The surface that the nanobody covered on its target, acetolactate synthase from an unclassified Rhodobacter, centred on a strand bearing aromatic side chains, flanked by loops, a helix and the end of the chain. All structures and effects described here were computed, not measured.

Target sequence: MTDQLSNNLLEDATVLPGDGISFLLPSGREVRLMDVVLDVPSPLGRAVRFRFLSTELAQEKPEAAALFTDMEYLCNRYALAKSEEVSPDAEQIVISLSAAPLAFGQASDDIAQYFEAFSRQGQTCEWDAF

Starting nanobody: QVQLQESGGGLVQAGGSLRLSCAASGSISSIFGMGWYRQAPGKQRELVAHSYSNGGTNYADSVKGRFTISRDNAKNTVYLQMNSLKPEDTAVYYCNAQVRLGAPLSGEYWGQGTQVTVSS

Predicted complex (target, then binder):
Amino acid sequence: MTDQLSNNLLEDATVLPGDGISFLLPSGREVRLMDVVLDVPSPLGRAVRFRFLSTELAQEKPEAAALFTDMEYLCNRYALAKSEEVSPDAEQIVISLSAAPLAFGQASDDIAQYFEAFSRQGQTCEWDAF
Amino acid sequence: QVQLQESGGGLVQAGGSLRLSCAASGSISSIFGMGWYRQAPGKQRELVAHSYSNGGTNYADSVKGRFTISRDNAKNTVYLQMNSLKPEDTAVYYCNAQVRLGAPLSGEYWGQGTQVTVSS
Repeated sequence: MTDQLSNNLLEDATVLPGDGISFLLPSGREVRLMDVVLDVPSPLGRAVRFRFLSTELAQEKPEAAALFTDMEYLCNRYALAKSEEVSPDAEQIVISLSAAPLAFGQASDDIAQYFEAFSRQGQTCEWDAF
Repeated sequence: QVQLQESGGGLVQAGGSLRLSCAASGSISSIFGMGWYRQAPGKQRELVAHSYSNGGTNYADSVKGRFTISRDNAKNTVYLQMNSLKPEDTAVYYCNAQVRLGAPLSGEYWGQGTQVTVSS
């Protein structure tokens, strides 16, 4: 029905609130989940994107290996299980961090951002390098 | 940092065509995907079409058969050919790019948008 609807034709792609969830990462960095974006298109079909805020990233550039370890940690520690709950047929999990609050769709070329994509391999996240 | 420059929007009669372009600038080392979303007043932003470096594409059901996305990888530019336009396609169209700039920087970036208005 209704097409009108509302733009919730994004019902095939839904944004879930982060609900105050935060993590202390292996680097010592603290992050807060801003939201989870379901049914994002990806090269392997569909992805679920977990978008985190880390204000510490506004103040210094992270070392690449530490940042990757943090994102891999988030995928394995949280996103893998959560994606099975909210989007069990997603083929990829994307972990992103931003240095400042950033709404999905917001134009921002001056906020530092980072993301990596992973595939589910059993009960672990495997990096999908690009 | 990445800047996305959209062009090609405008006013067109129903049934007409427009072609949007979006060029990404910055020190881009690799591209995961580029594409287009749109947002009409009072509505949420929605996917229109997205193209990935592996050749895959995704289209919203509402535009399949009418819109075609393509890319020029050498120019980091994505195009959206919009045919058989309808008043319902009226929206601001935003370019989206998912790129790696250089380790460790990577991210999703959005353009400022280009208005498409389809009159009946």

Numbering is sequential along each chain, not an antibody scheme, and residues are the binder's unless assigned to the target. At the start, CDR3 ran along target Gln113 to Glu116, CDR2 met the target loop from Pro41 to Pro43, and Phe32 of CDR1 lay between them. Framework residues Tyr37, Arg45 and Trp110 covered the loop around target Phe104.

Round 1 changed Tyr52 to Asp and Gly107 to Leu, and ranked far worse. Tyr52 in CDR2 had rested on target Pro41 to Pro43 and hydrogen bonded to that loop's backbone, while Gly107 in CDR3 had only grazed the strand. The variant could not be placed reliably, so lost ring packing and crowding at the strand were only possible explanations.

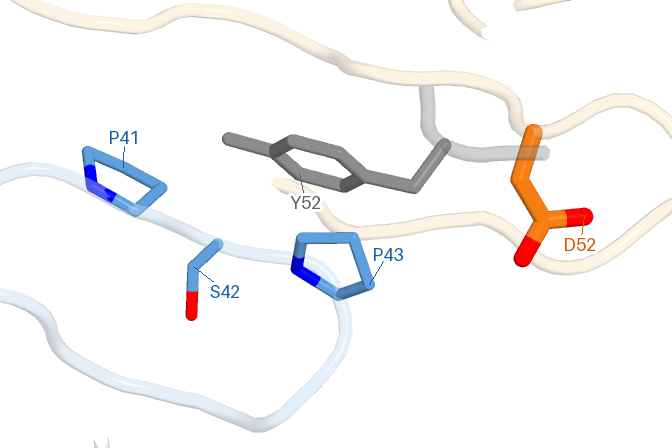
Tyr52 to Asp beside target Pro41, Ser42 and Pro43, with the old side chain gray, the new one orange and target residues blue. In every panel, a dashed line is a polar contact in that particular model; the discussion ignores those that don't recur across predictions.

Round 2 tried Arg100 to Tyr and Tyr109 to Ile, both in CDR3, and was predicted to be very damaging. Arg100 had formed a salt bridge with target Glu116 and leaned on target Phe130, whereas Tyr109 had made only marginal contact. Tyrosine cannot supply that charge, but no dependable complex emerged to show what mattered.

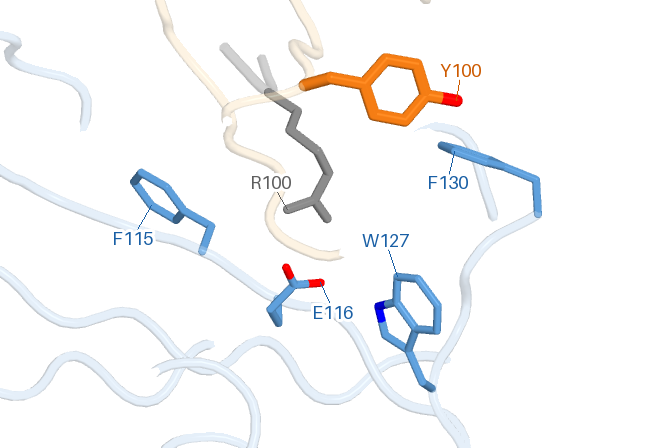
Arg100 to Tyr, with target Phe115, Glu116, Trp127 and Phe130.

In round 3, Asn54 to Trp with Glu108 to Tyr ranked much worse. Asn54 in CDR2 had hydrogen bonded to the backbone of target Pro43, and Glu108 in CDR3 had paired with target Arg49. Large rings may have fitted these polar sites poorly, though the variant's position was too uncertain to tell.

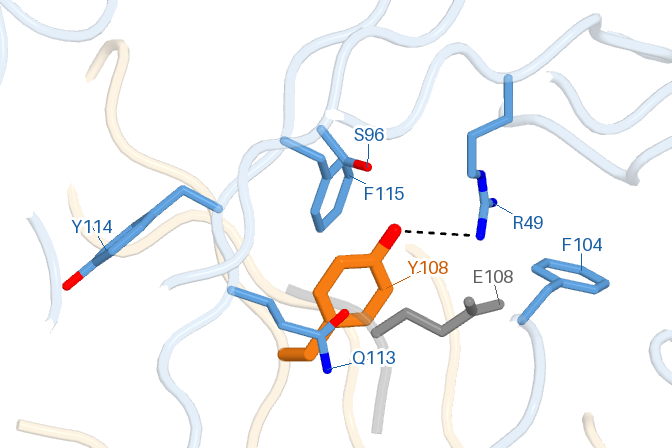
Glu108 to Tyr near target Arg49, Phe104, Gln113 and Phe115.

Round 4 changed Tyr52 to Leu and Asn58 to Tyr in CDR2. It ranked better, and both substitutions were carried forward. Leu52 gave up the tyrosine's hydrogen bonds but kept nonpolar contact with target Pro43, which Tyr58 only brushed, where Asn58 had rested on target Pro41. The binder shifted: Tyr37 gained a hydrogen bond to the backbone of target Pro41, His50 met target Pro43 and Leu101 met target Tyr114. Phe32 left target Pro43, and Arg100 left target Glu116 and Phe130. The benefit may have come from this reseating as a whole.

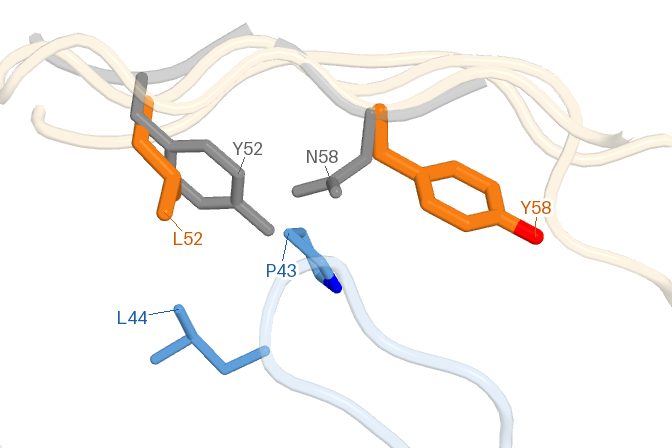
Tyr52 to Leu and Asn58 to Tyr near target Pro43 and Leu44, with the old binder laid onto the new pose.

Round 5, Leu105 to Ile and Glu108 to Leu, ranked far worse than the best design so far. Leu105 in CDR3 had nestled against target Ala64, Leu67 and Tyr114, and Glu108 had still paired with target Arg49. No trustworthy placement was found, and either the altered branching or the lost charge could have contributed.

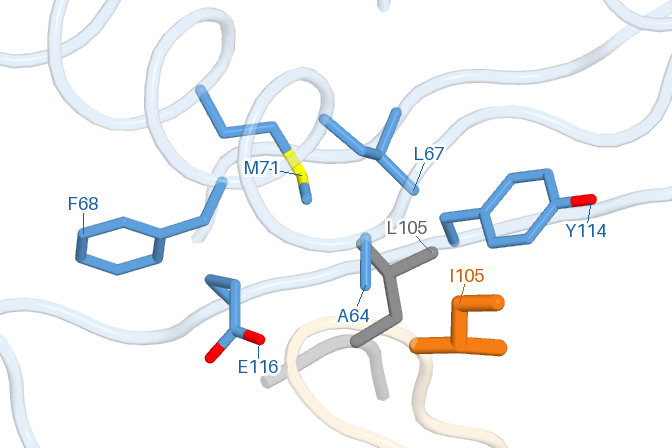
Leu105 to Ile among target Ala64, Leu67, Phe68 and Tyr114.

Phe32 to Ser and Gly107 to Arg made up round 6, which was predicted to be severely damaging. Serine removed a ring that had lain against target Phe130, and arginine put a long, charged side chain beside target Gln113 and Phe115. Both were plausible costs, but the complex was too uncertain to interpret.

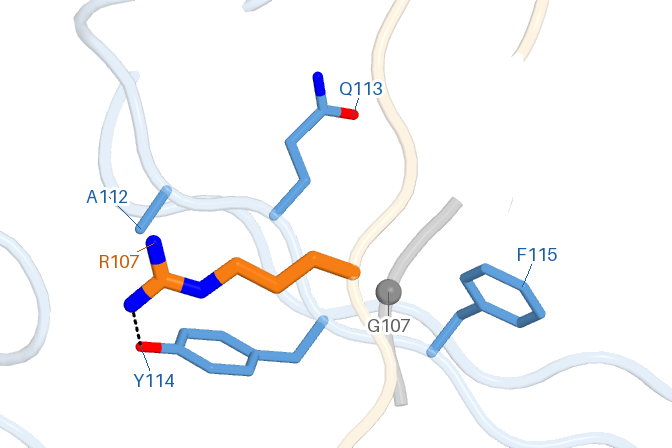
Gly107 to Arg beside target Ala112, Gln113, Tyr114 and Phe115.

Round 7 combined Leu105 to Ser with Ser106 to Arg and ranked much worse. Ser106 in CDR3 had paired backbone to backbone with target Phe115 and hydrogen bonded to target Glu116. The variant had no reliable placement, perhaps because it crowded this close pairing while also taking leucine off a hydrophobic patch.

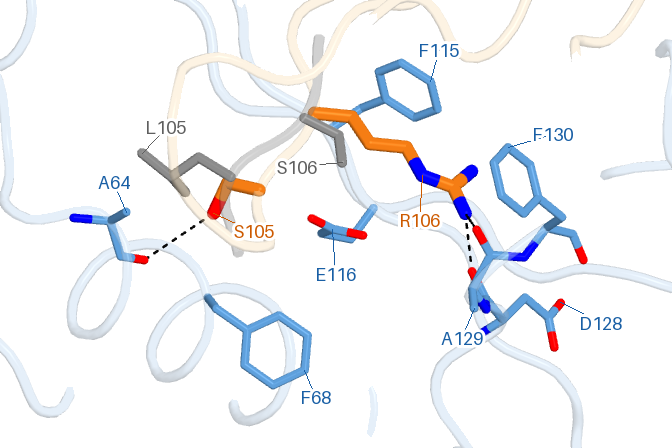
Ser106 to Arg and Leu105 to Ser, with target Ala64, Phe68, Phe115, Glu116 and Phe130.

In round 8, Phe32 to Ile and Gly56 to Val were predicted to be advantageous, and the pair was kept. Ile32 preserved the hydrophobic contact with target Phe130, while position 56 in CDR2 had no lasting target contact before or after. The salt bridge from Glu108 to target Arg49 disappeared, suggesting that it was dispensable. The contacts did not explain the gain.

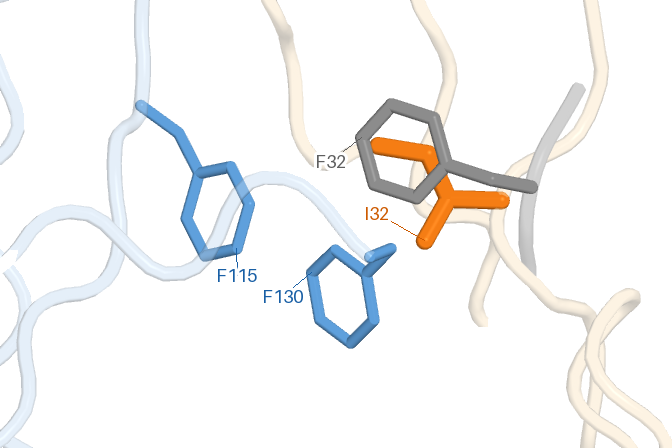
Phe32 to Ile beside target Phe115 and Phe130.

Round 9 changed Ile32 to Val and Tyr109 to Asn, and ranked far worse. Valine shortened the side chain that had reached target Phe130, and asparagine replaced a ring that had skimmed target Ser108 and Gln113. The variant could not be positioned with confidence, and these modest contacts did not account for so large a drop.

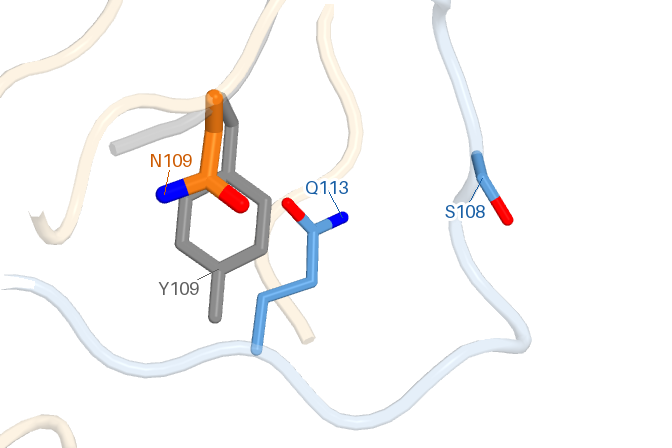
Tyr109 to Asn near target Ser108 and Gln113, with the variant laid onto the earlier design's pose.

For round 10, Ser106 to Tyr with Gly107 to Lys, the prediction was strongly damaging. Tyr106 kept the backbone pairing with target Phe115 and reached target Pro43, but lost the hydrogen bonds to target Glu116. Lys107 bonded to the backbone of target Gln113. The binder moved, parting Tyr37 from the backbone of target Pro41 and His50 from target Pro43, so the added bulk may have levered it out of position.

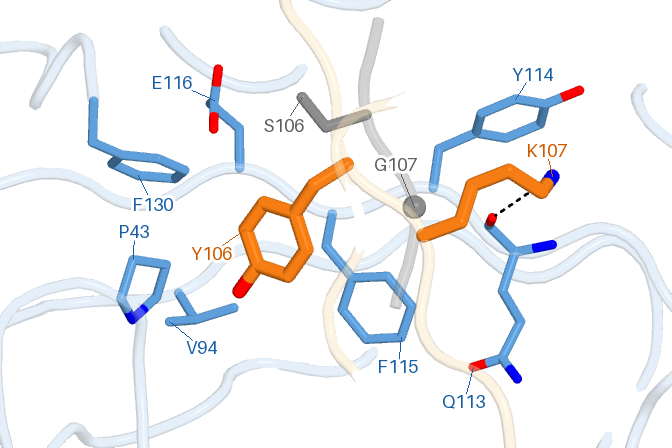
Ser106 to Tyr and Gly107 to Lys, with target Pro43, Gln113, Phe115 and Glu116.

Round 11 tried Leu52 to Tyr and Gln98 to Trp, which together ranked much worse. Tyr52 regained a hydrogen bond to the backbone of target Pro41, and Trp98 in CDR3 added target Pro43 to the glutamine's contact with target Phe115. Asn54 and Tyr58 also bonded to that loop, but the binder shifted and the same Tyr37 and His50 contacts were lost. Extra hydrogen bonds apparently did not compensate for the changed seating.

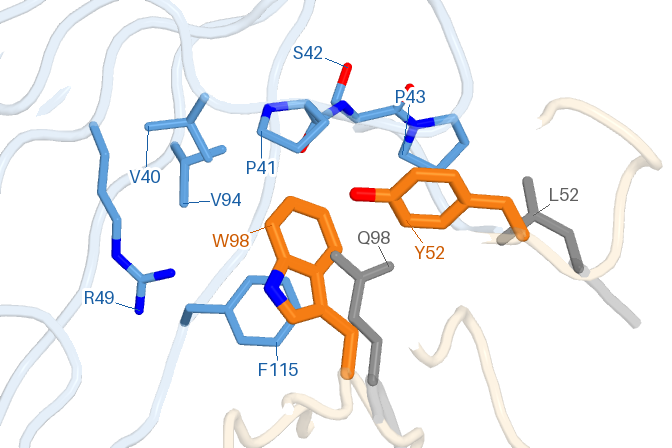
Leu52 to Tyr and Gln98 to Trp, with target Pro41, Ser42, Pro43 and Phe115.

Ser106 to Tyr and Tyr109 to Trp, in round 12, ranked far worse. Tyr106 reached target Phe130 but again gave up the hydrogen bonds to target Glu116, and Trp109 stayed peripheral. The binder shifted, losing those Tyr37 and His50 contacts while gaining others. The resemblance to round 10 pointed to bulk at position 106, though neither round isolated it.

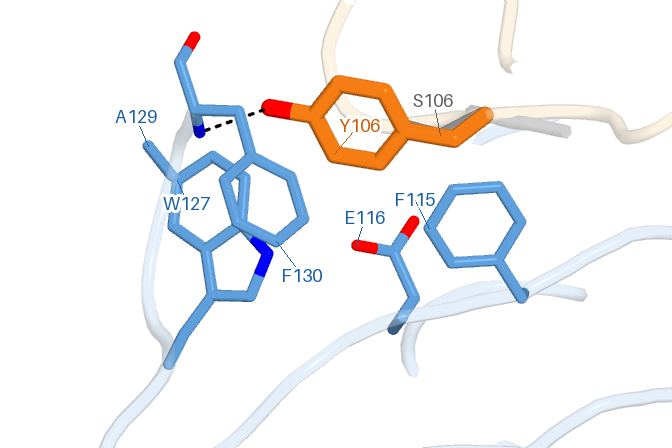
Ser106 to Tyr near target Phe115, Glu116, Trp127 and Phe130.

Round 13 changed Ile32 to Met and Gln98 to Val. The pair was predicted to be tolerated, ranking about the same, and was not kept. Met32 still met target Phe130, and Val98 touched both that ring and target Phe115. Glu108 regained its salt bridge as Ser106 lost a hydrogen bond to target Glu116. These aromatic target residues seemed to accept several medium-sized partners.

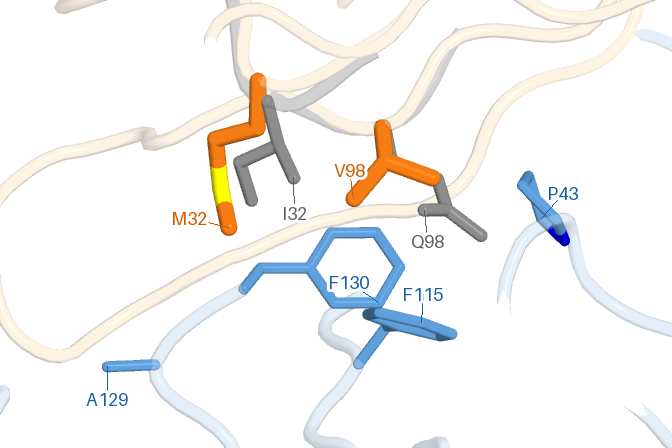
Gln98 to Val and Ile32 to Met, with target Pro43, Phe115 and Phe130.

In round 14, Asn54 to Arg and Arg100 to Glu were predicted to be very damaging. In the best design so far, Arg100 had recovered its salt bridge with target Glu116 and bonded to the backbone of target Ala129. Glu100 did neither, and its charge was probably unwelcome near that glutamate, to which Ser106 also lost a hydrogen bond. A new contact from Arg54 to target Phe130 and the return of the Glu108 salt bridge did not offset this.

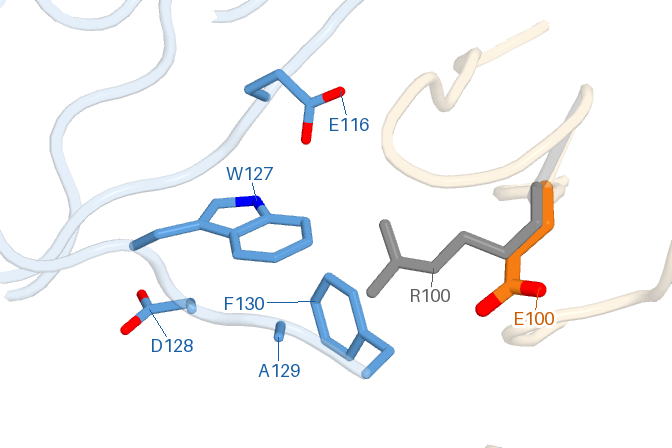
Arg100 to Glu near target Glu116, Asp128, Ala129 and Phe130.

Round 15, Thr57 to Ile and Gly102 to Arg, ranked better and became the best design so far. Position 57 in CDR2 had no steady target contact in either form. In CDR3, where glycine had made none, Arg102 lay along target Lys61 and hydrogen bonded to the backbone of target Pro62, and Leu105 gained target Phe68. These additions plausibly outweighed the closeness of two positive charges, although Ile57 may also have contributed.

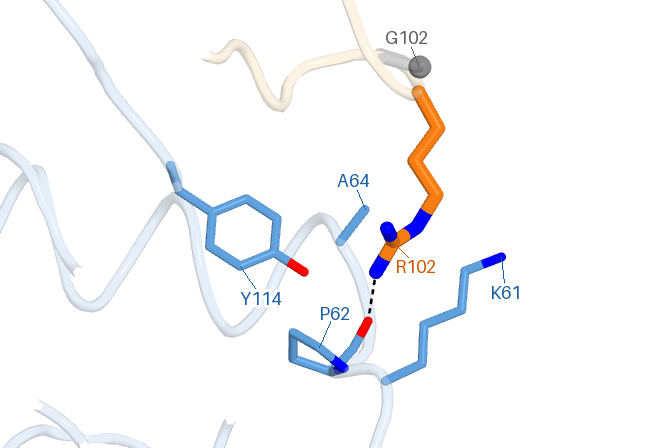
Gly102 to Arg beside target Lys61, Pro62, Ala64 and Tyr114.

Round 16 paired Pro104 to Ile with Gly107 to Asp in CDR3, and ranked much worse. Ile104 kept the proline's contacts with target Ala64, Phe68 and Trp127 and added target Ala65, while Asp107 met target Tyr114. However, Arg102 came off target Lys61, Leu105 left target Phe68, and Gln1 lost a backbone hydrogen bond with target Asp109. Proline's rigidity and glycine's freedom to turn may have been shaping the loop.

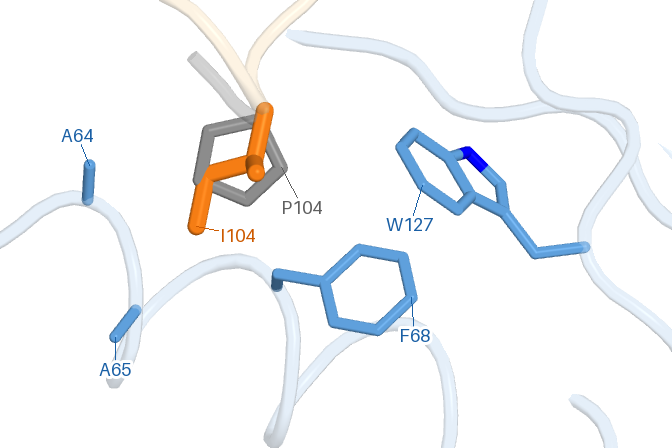
Pro104 to Ile among target Ala64, Ala65, Phe68 and Trp127.

With Leu105 to Ile and Tyr109 to Gly, round 17 ranked worse. Ile105 touched the same hydrophobic target residues as leucine, whereas Gly109 lost the tyrosine's contact with target Gln113. Gln1 also lost its backbone bond, though it and Arg45 found new contacts. The missing ring seemed the likelier cause, but a poorer isoleucine fit could not be excluded.

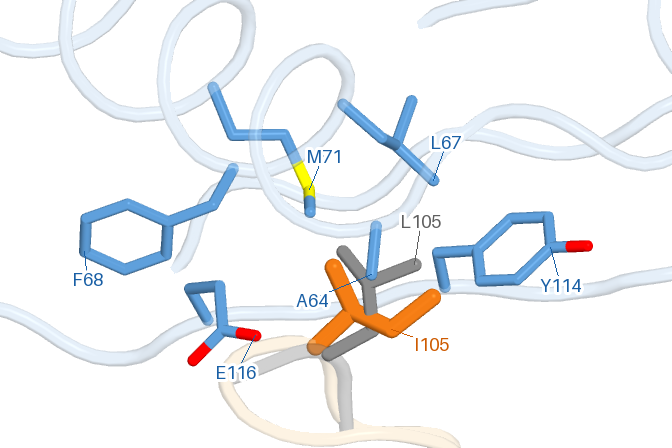
Leu105 to Ile, with target Ala64, Leu67, Phe68, Met71 and Tyr114.

Round 18 changed Leu52 to Val and Ser106 to Leu, and was predicted to be severely damaging. The shorter Val52 kept target Pro43 but no longer reached target Leu44. Leu106 retained the backbone pairing without the hydrogen bonds to target Glu116. The binder shifted and Tyr37 lost its bond to target Pro41, echoing the variants with tyrosine at 106.

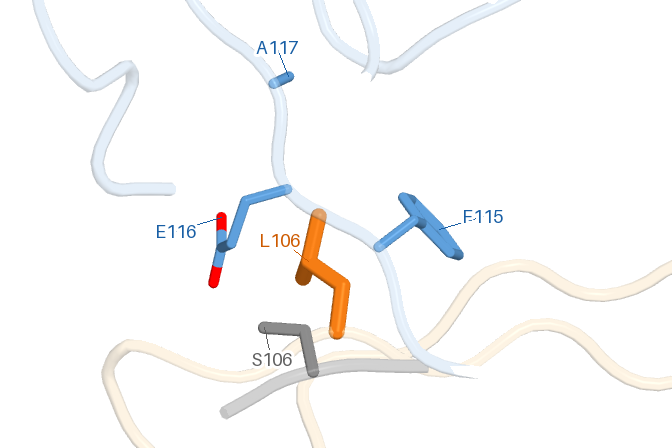
Ser106 to Leu beside target Phe115, Glu116 and Ala117.

The overall best design came from round 15 and ranked far better than the start, with a confidently predicted interface. It carried Phe32 to Ile, Tyr52 to Leu, Gly56 to Val, Thr57 to Ile, Asn58 to Tyr and Gly102 to Arg.

Final sequence: QVQLQESGGGLVQAGGSLRLSCAASGSISSIIGMGWYRQAPGKQRELVAHSLSNGVIYYADSVKGRFTISRDNAKNTVYLQMNSLKPEDTAVYYCNAQVRLRAPLSGEYWGQGTQVTVSS

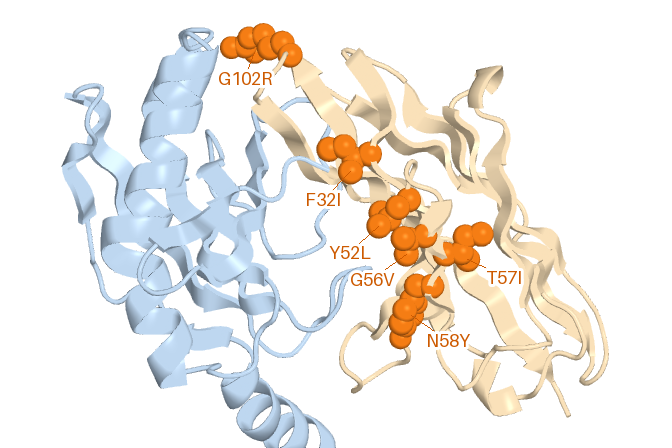
The whole final complex, with the target pale blue, the binder pale orange and side chains that differ from the start as orange spheres.

Because substitutions came in pairs, preferences at single positions remained inferences. The predictions favored a CDR3 lying closely along the target strand, with a small, polar Ser106 bonding to target Phe115 and Glu116 and a glycine next to it at 107. They favored Pro104 and Leu105 on the hydrophobic patch around target Ala64 and Phe68, tyrosine at 109, arginine at 100 near target Glu116, and arginine at 102 reaching the backbone of target Pro62. Elsewhere they favored a medium-sized hydrophobic residue at 32 against target Phe130, and leucine at 52 with Tyr58, in a seating that let Tyr37 and His50 hold target Pro41 and Pro43 while Arg45 and Trp110 covered target Gly105. They disfavored bulk at 106 or 107, negative charge at 100, and trimming the side chains at 32 and 109 too far, and they did not reward extra contacts that came at the price of that seating.